# Changing a minibinder against a prolyl 4-hydroxylase domain protein

The target was the prolyl 4-hydroxylase alpha subunit Fe(2+) 2OG dioxygenase domain-containing protein from Gammaproteobacteria.

Target sequence: MALNVKTRILFYSKRLSIYLVRYPEGHKVVPHVDMVSEGRLYKLNCVLVKPKTGGEFTCEKNVFNLFGRVILFRPDLYQHRVSKIERGNRWLLSFALTQN

Starting minibinder: MSRAEELLSEIAERDEDGNYRSFRFFDEDDIDELAENADEIVASRDHVDRAHRVLFYAHHSGIDGEGQRAVYRRVEEAAR

Backbone model:
Amino acid sequence: MALNVKTRILFYSKRLSIYLVRYPEGHKVVPHVDMVSEGRLYKLNCVLVKPKTGGEFTCEKNVFNLFGRVILFRPDLYQHRVSKIERGNRWLLSFALTQN
Amino acid sequence: MSRAEELLSEIAERDEDGNYRSFRFFDEDDIDELAENADEIVASRDHVDRAHRVLFYAHHSGIDGEGQRAVYRRVEEAAR
Repeated sequence: MALNVKTRILFYSKRLSIYLVRYPEGHKVVPHVDMVSEGRLYKLNCVLVKPKTGGEFTCEKNVFNLFGRVILFRPDLYQHRVSKIERGNRWLLSFALTQN
Repeated sequence: MSRAEELLSEIAERDEDGNYRSFRFFDEDDIDELAENADEIVASRDHVDRAHRVLFYAHHSGIDGEGQRAVYRRVEEAAR
């Protein structure tokens, strides 16, 4: 229960989606690239709550990254990961925007 | 009302404008339940479209156990 990833779609349309995710202690995101069929995908990730240790986001290239708190990047182009959360939870508010 | 529709109405309901939203958080248990109802889901374009969105965001949020990946692949193929 406390170990599950919790997700809620706050808004989803053709161009914009907004979702809220809680990552529990012990969770990690392996290096990957998001697949898209056409166009460009941008993500603006707002880390609302950082875990006490671990859970650090790393991406090959960001448009900008404000101390791991507000990150604008192309998940469709650049490999990214999140290290294992050793203590605490990570709460993420994500805005995903598609463009031609 | 079928179980697939019951679940999707909570986690991937369409409004009048055609946008999707979840009325509650969903997790691995909900994705497992979608998988248990996969035959019904893949038989309806509306269910496929809604489930595909949920499964896409679940997968990219890290909900990707073996059974969860299997249902995602099945729904993704049906969505094409």

All structures and effects on binding described here were predicted by computation, and none was measured.

## Trial 1: F25P and S61Q

The binder's loop residue Phe25 lay against target Lys6, Thr7, Arg8, Leu20 and Trp91, while Ser61, in helix 3, only grazed the target. With proline and glutamine in their places, the design scored far below the starting sequence, which remained the incumbent, the best design so far. No reliable bound arrangement emerged. Proline removes the ring and restricts the backbone, a plausible cause, although Gln61 may have contributed.

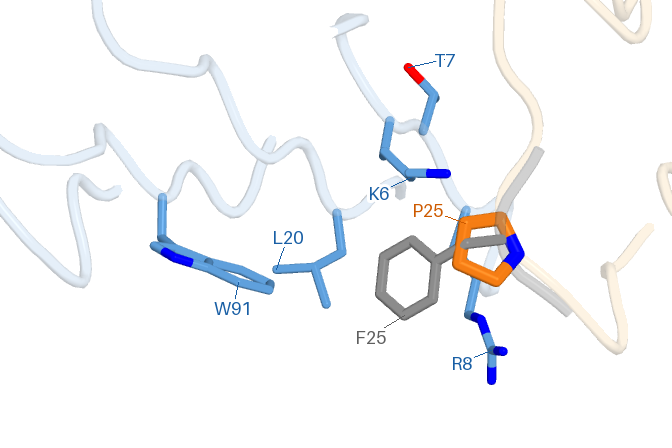
F25P beside target Lys6, Thr7, Arg8, Leu20 and Trp91, with the old side chain in gray, the new one in orange and target residues in blue. The close-ups each come from a single predicted structure, whose polar contacts are dashed; the discussion ignores those that don't recur across predictions.

## Trial 2: R24A and G62T

Both binder loop residues were peripheral: Arg24 brushed target Thr7 and Arg8, and Gly62 brushed target His27. The pair of changes scored far below the incumbent, and the binder could not be placed with confidence. Such faint contacts do not explain the loss. One possibility is that the loop needed a backbone shape open to glycine but awkward for threonine.

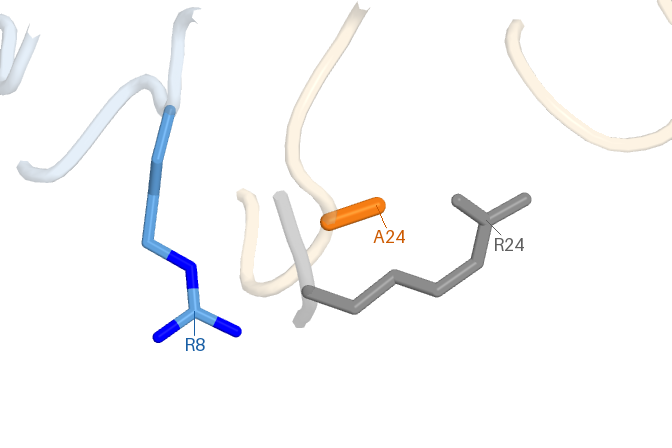
R24A next to target Arg8.

## Trial 3: R24Q and F26H

Binder Arg24 became glutamine, and histidine replaced Phe26, a loop residue that rested on target Thr7 and Ile9 and shared a backbone-to-backbone hydrogen bond with Thr7. This variant scored far below the incumbent. Its position on the target was uncertain. A smaller, more polar ring probably suited Ile9 poorly, but the two changes were not separated.

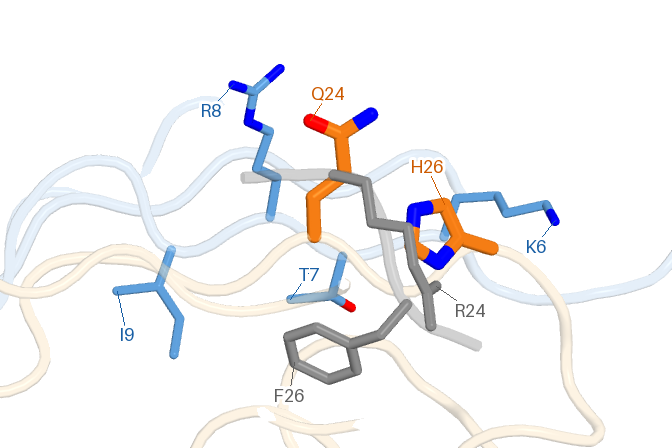
F26H and R24Q, overlaid on the incumbent's pose, with target Lys6, Thr7, Arg8 and Ile9.

## Trial 4: R24M and R53P

Methionine at the lightly engaged binder position 24 came with proline in place of Arg53, a helix 3 residue that leaned on target Tyr12 and hydrogen-bonded to it. The result scored far below the incumbent, with no dependable model of the complex. Proline lacks the backbone NH that helices use for hydrogen bonding, so it may have distorted helix 3 as well as removing the arginine.

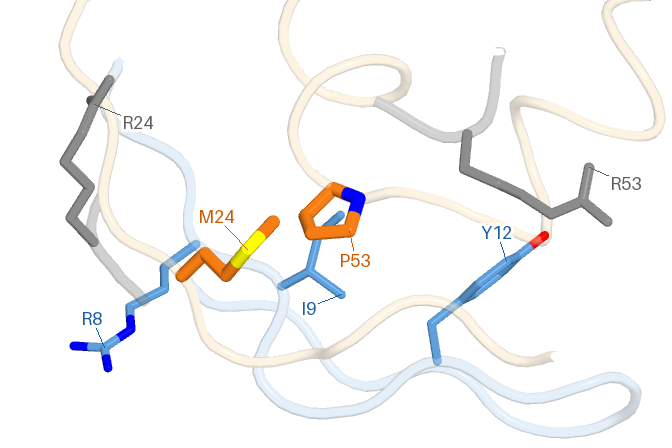
R24M and R53P, superimposed on the incumbent's pose, near target Arg8, Ile9 and Tyr12.

## Trial 5: S61N

Binder Ser61 made only glancing contact with target Val5, Thr7, Val21, Tyr23 and His27. Asparagine here scored above the incumbent, and S61N was carried forward. Asn61 formed a hydrogen bond with target Tyr23. Its slightly longer polar side chain probably bridged a gap that serine could not.

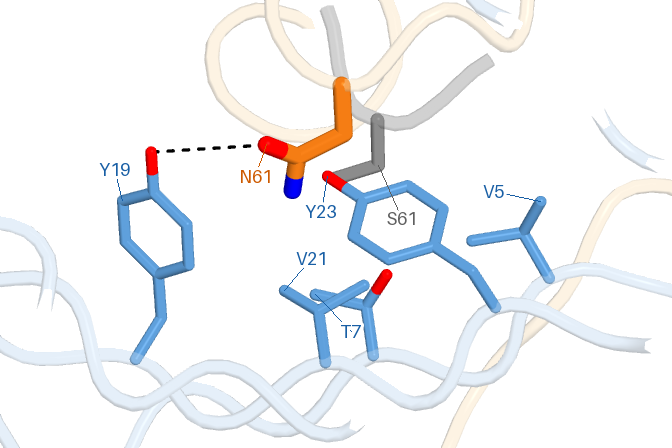
S61N among target Val5, Thr7, Tyr19, Val21 and Tyr23.

## Trial 6: S22M

Ser22, in a binder loop, sat against the target strand at Arg8 and Ile9, hydrogen-bonding to both through its backbone and to the Ile9 backbone through its hydroxyl. The methionine variant scored far below the incumbent.

Met22 touched target Ile9 and Leu10 but made none of those bonds. Binder Asn19 also lost contact with target Phe11 and Ser13, though binder His60 reached target Met35. A small polar residue seems to have let the two backbones approach closely.

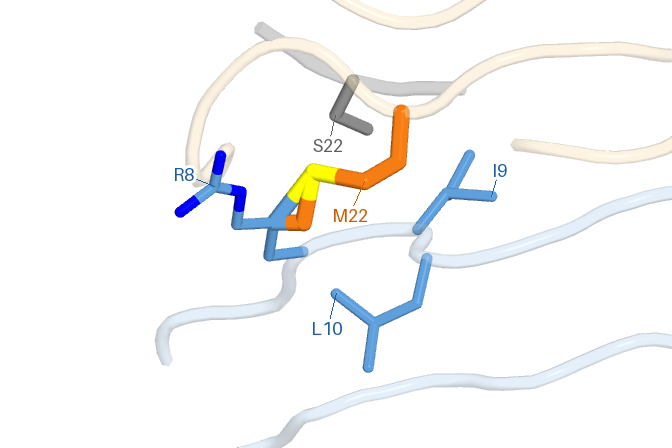
S22M alongside target Arg8, Ile9 and Leu10.

## Trial 7: F25V and H60S

Two binder side chains were shortened: Phe25, which spanned the target patch from Lys6 to Leu20 and Trp91, and His60 in helix 3, which rested on target Asp34. Together the changes scored far below the incumbent.

Val25 reached only target Lys6, and binder Ser22 and Asn19 lost target Arg8 and Ser13, respectively. Ser60 hydrogen-bonded to target Asp34 and Lys43, binder Phe56 met target Leu41, and binder His59 engaged target Asp34 and Met35. These gains along the helix apparently could not offset the losses around the loop.

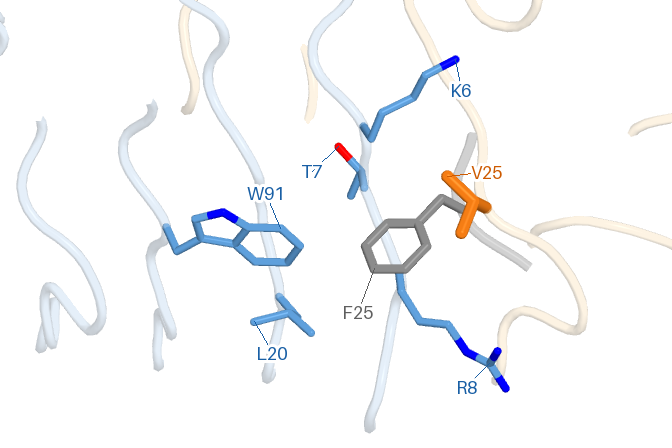
F25V facing target Lys6, Thr7, Arg8, Leu20 and Trp91.

## Trial 8: F25P and H59R

Proline again replaced the broadly contacting binder Phe25, now with arginine at His59, a helix 3 position with no stable target partner. This design scored far below the incumbent. Pro25 merely skimmed target Lys6, Thr7 and Arg8, and Arg59 found no lasting contact, although binder Asn61 gained one with target Val21. The missing ring was the likelier cause.

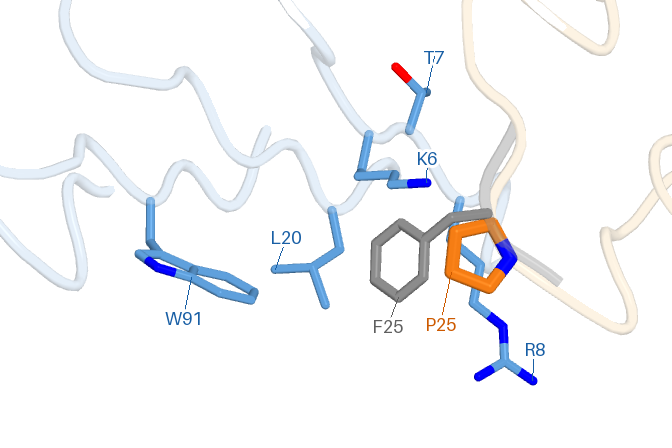
F25P with target Lys6, Thr7, Arg8, Leu20 and Trp91.

## Trial 9: E28Y

Glu28, in binder helix 2, touched target Asn4 and Val5 and hydrogen-bonded to the Val5 backbone. Tyrosine scored about level with the incumbent and was not kept. It lay against target Leu3, Asn4 and Val5, with its backbone bonded to Asn4, while binder His60 picked up target Met35. The new contacts may simply have balanced the lost bond.

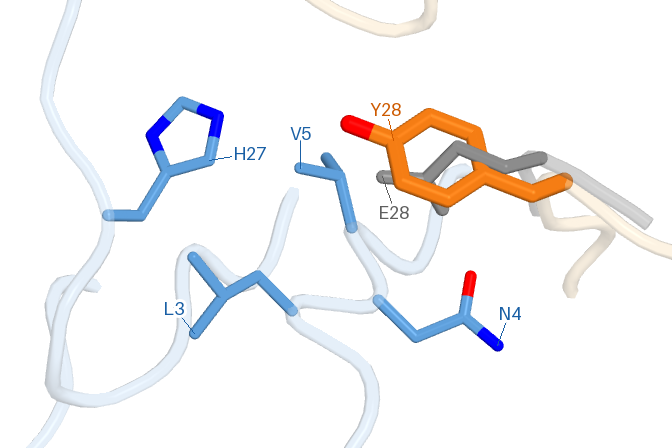
E28Y near target Leu3, Asn4, Val5 and His27.

## Trial 10: F26N

Binder Phe26, which covered target Thr7 and Ile9, was changed on its own to asparagine. The design scored far below the incumbent and had no well-defined binding mode. Asparagine could in principle make the same backbone hydrogen bond, which suggests that the nonpolar ring helped hold the loop where that bond could form.

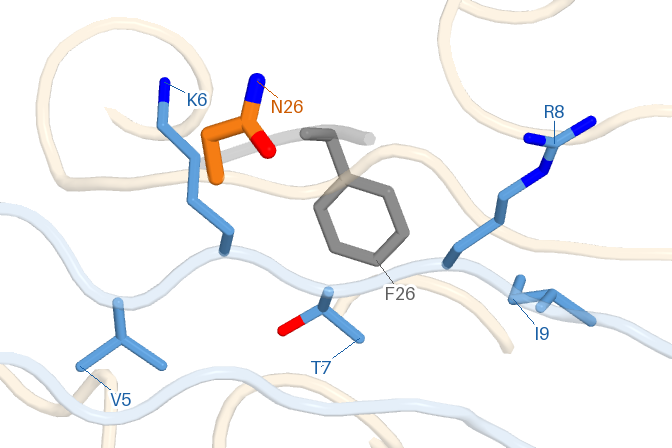
F26N, placed on the incumbent's pose, along target Val5 to Ile9.

## Trial 11: R53Y

In the incumbent, binder Arg53 leaned on target Tyr12. A tyrosine in its place scored far below that design. Tyr53 still lay against Tyr12, so the contacts leave the drop unexplained. Arginine's charge or flexibility may have mattered, and a retained contact need not be an equally favorable one.

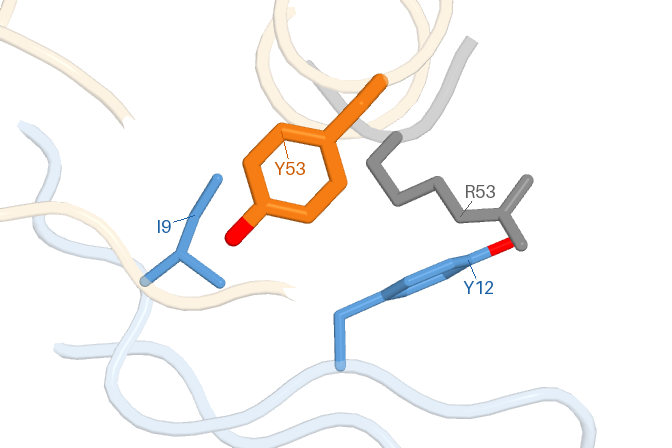
R53Y beside target Ile9 and Tyr12.

## Trial 12: D27H

The binder's loop residue Asp27 touched and hydrogen-bonded to target Asn4 and formed a salt bridge with target Lys6. With histidine there, the design scored far below the incumbent. The new side chain stayed against Asn4 but lost both polar interactions, so a negative charge facing the lysine was probably important.

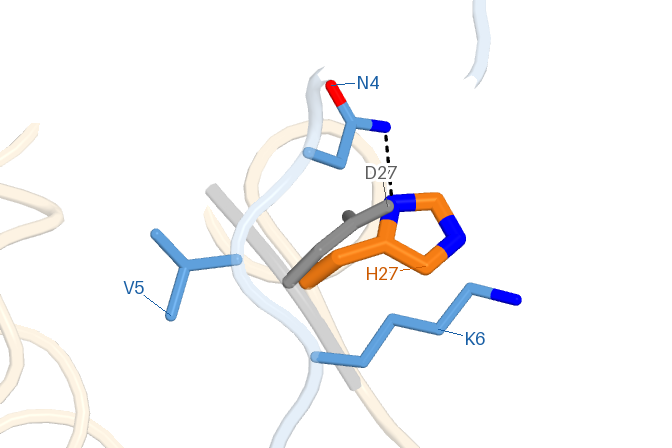
D27H with target Asn4, Val5 and Lys6.

## Trial 13: F25S

This time binder Phe25 changed alone, exchanging the ring that reached target Leu20 and Trp91 for a small hydroxyl. Serine scored far below the incumbent. Only faint contacts with target Lys6, Thr7 and Arg8 remained. Like proline and valine, serine was presumably too small to cover the nonpolar surface that phenylalanine had buried.

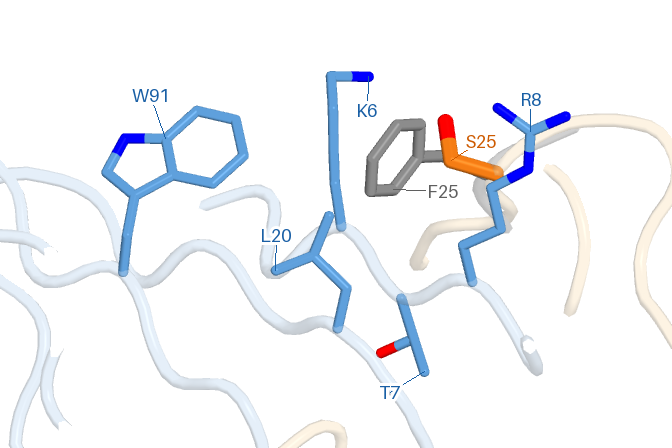
F25S opposite target Lys6, Thr7, Arg8, Leu20 and Trp91.

## Trial 14: E28A

Alanine trimmed away the binder glutamate that contacted target Asn4 and Val5. It scored on a par with the incumbent, which stayed in place. Ala28 hardly reached Asn4, and binder His60 lost its contact with target Asp34. With glutamate, tyrosine and alanine all faring alike, this side chain seemed to contribute little.

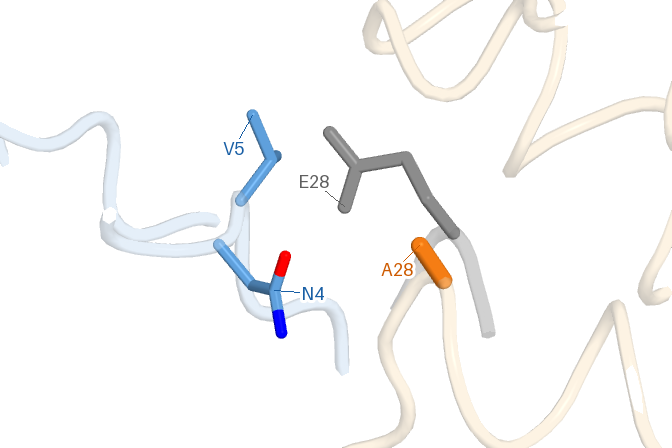
E28A next to target Asn4 and Val5.

## Trial 15: F26Q

Glutamine, one carbon longer than asparagine, replaced binder Phe26 over target Thr7 and Ile9. The change scored far below the incumbent, and no trustworthy complex was predicted. Taken with histidine and asparagine, it suggested that polar groups could not stand in for the hydrophobic ring.

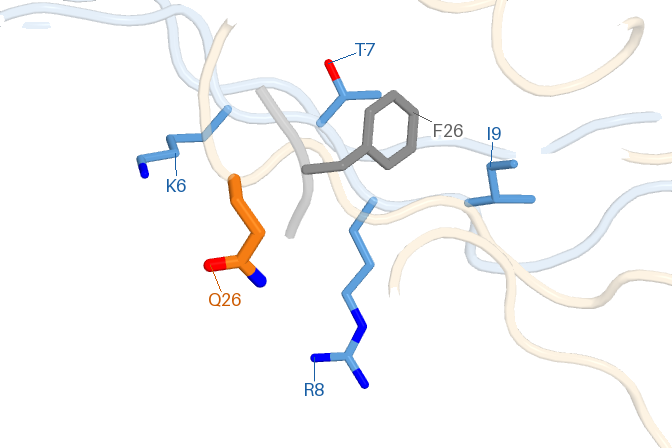
F26Q, overlaid on the incumbent's pose, with target Lys6, Thr7, Arg8 and Ile9.

## Trial 16: F23R and Y57V

Binder Phe23, in a loop, only brushed target Arg8. Tyr57, in helix 3, contacted target Tyr12, Ser17 and Tyr19 and hydrogen-bonded to Ser17. The double change scored above the incumbent, and both substitutions were carried forward.

Arg23 hydrogen-bonded through its backbone to target Arg8. Val57 gave up Ser17, kept both target tyrosines and added target Ile9, while binder Asn61 gained contact with target Val21. Compact valine may have let the helix settle closer, and arginine may have suited a position with little to bury. Neither was tested alone, so the credit could not be divided.

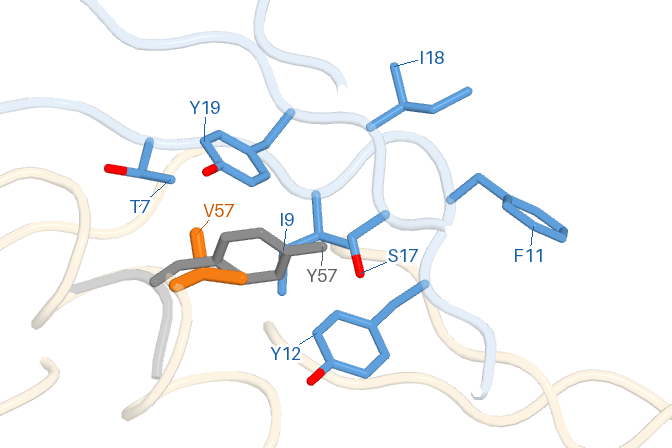
Y57V amid target residues including Ile9, Tyr12, Ser17 and Tyr19.

## Trial 17: I11Q

Ile11, in binder helix 1, made marginal contact with target Ile9. Glutamine scored roughly even with the incumbent and was not adopted. Its contact with Ile9 was just as marginal, consistent with a position at the fringe of the interface.

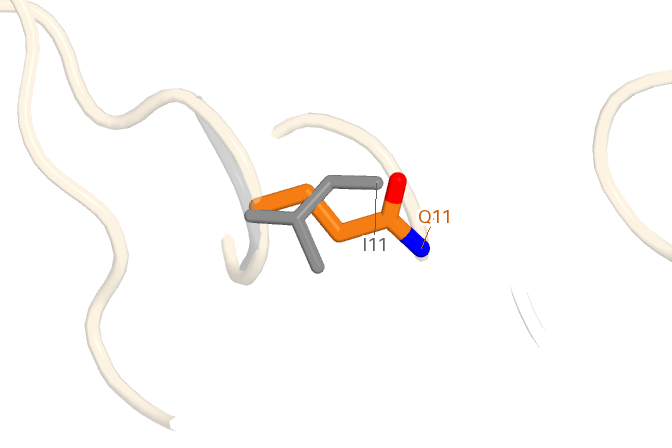
I11Q on the binder, with no target residue near enough to be drawn.

## Trial 18: H60Y

Binder His60, resting on target Asp34, was enlarged to tyrosine. The variant scored above the incumbent and took its place. Tyr60 lay against target Tyr19, Asp34 and Lys43 and hydrogen-bonded to Asp34. Elsewhere, binder Arg21 met target Phe11, and binder Arg53 hydrogen-bonded to target Tyr12. The larger ring probably covered more surface while offering its hydroxyl to the carboxylate.

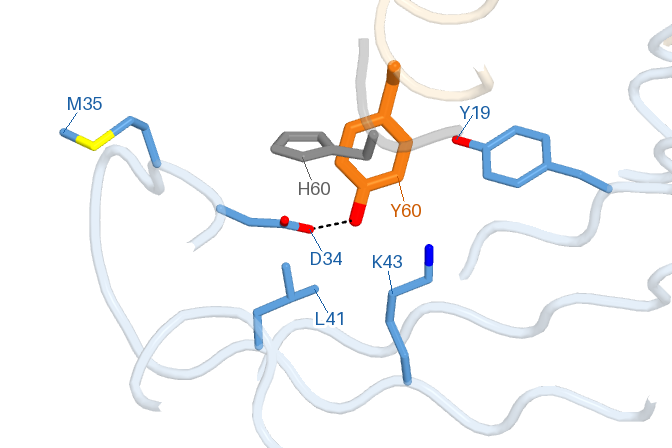
H60Y among target Tyr19, Asp34, Met35, Leu41 and Lys43.

## Trial 19: R23E and F26R

Glutamate reversed the charge of binder Arg23, whose backbone bonded to target Arg8, and arginine replaced binder Phe26 over target Thr7 and Ile9. This combination scored far below the incumbent, and its placement was unresolved. A charge at position 26 probably fitted as badly as the earlier polar residues, though an effect of Glu23 could not be excluded.

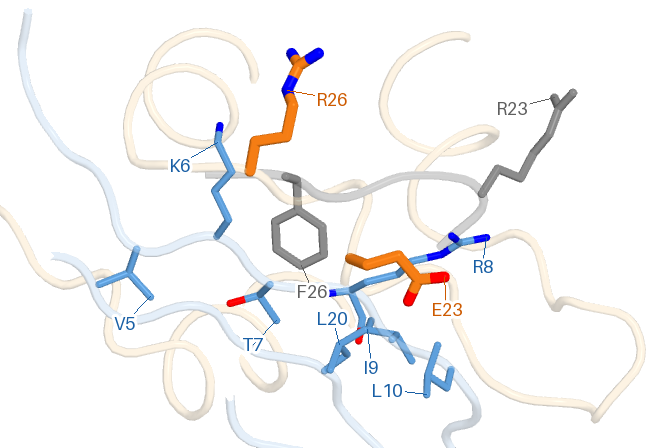
F26R and R23E, superimposed on the incumbent's pose, with target Val5 to Leu10 and Leu20.

## The design with F23R, Y57V, H60Y and S61N

The best design overall came from trial 18 and carried F23R, Y57V, H60Y and S61N. It scored far above the starting minibinder in predicted binding, and its interface was modelled with confidence.

Final sequence: MSRAEELLSEIAERDEDGNYRSRRFFDEDDIDELAENADEIVASRDHVDRAHRVLFVAHYNGIDGEGQRAVYRRVEEAAR

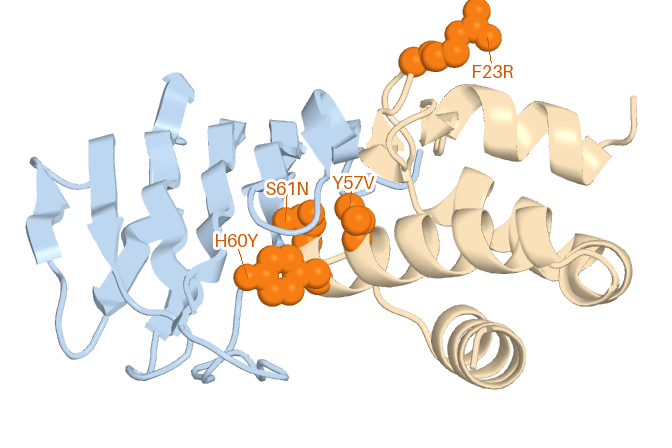
The whole final complex, with the target in pale blue, the binder in pale orange and the side chains changed by F23R, Y57V, H60Y and S61N as orange spheres.

## What this target wants from a binder

The predictions favored a binder loop fitted closely along the target strand from Lys6 to Ile9. That meant a small hydrogen-bonding serine at binder position 22, a large hydrophobic ring at 25 reaching target Leu20 and Trp91, another at 26 over target Thr7 and Ile9, and an acidic residue at 27 facing target Lys6. Binder Tyr20 extended the backbone pairing to target Tyr12, though it was never varied.

Along binder helix 3, they favored arginine at 53 against target Tyr12, tyrosine at 60 bonding to target Asp34, and asparagine at 61 near target Val21 and Tyr23. A compact valine at 57, among target Ile9, Tyr12 and Tyr19, was favored in combination with arginine at binder position 23. Binder positions 11 and 28 tolerated the changes tried without benefiting.

The changes to avoid, by these predictions, were a long nonpolar side chain at binder position 22, small residues at 25, polar or charged ones at 26, loss of the negative charge at 27, and tyrosine or, probably, proline at 53. New contacts elsewhere did not rescue predicted binding in any variant whose loop had lost its main contacts with the target strand.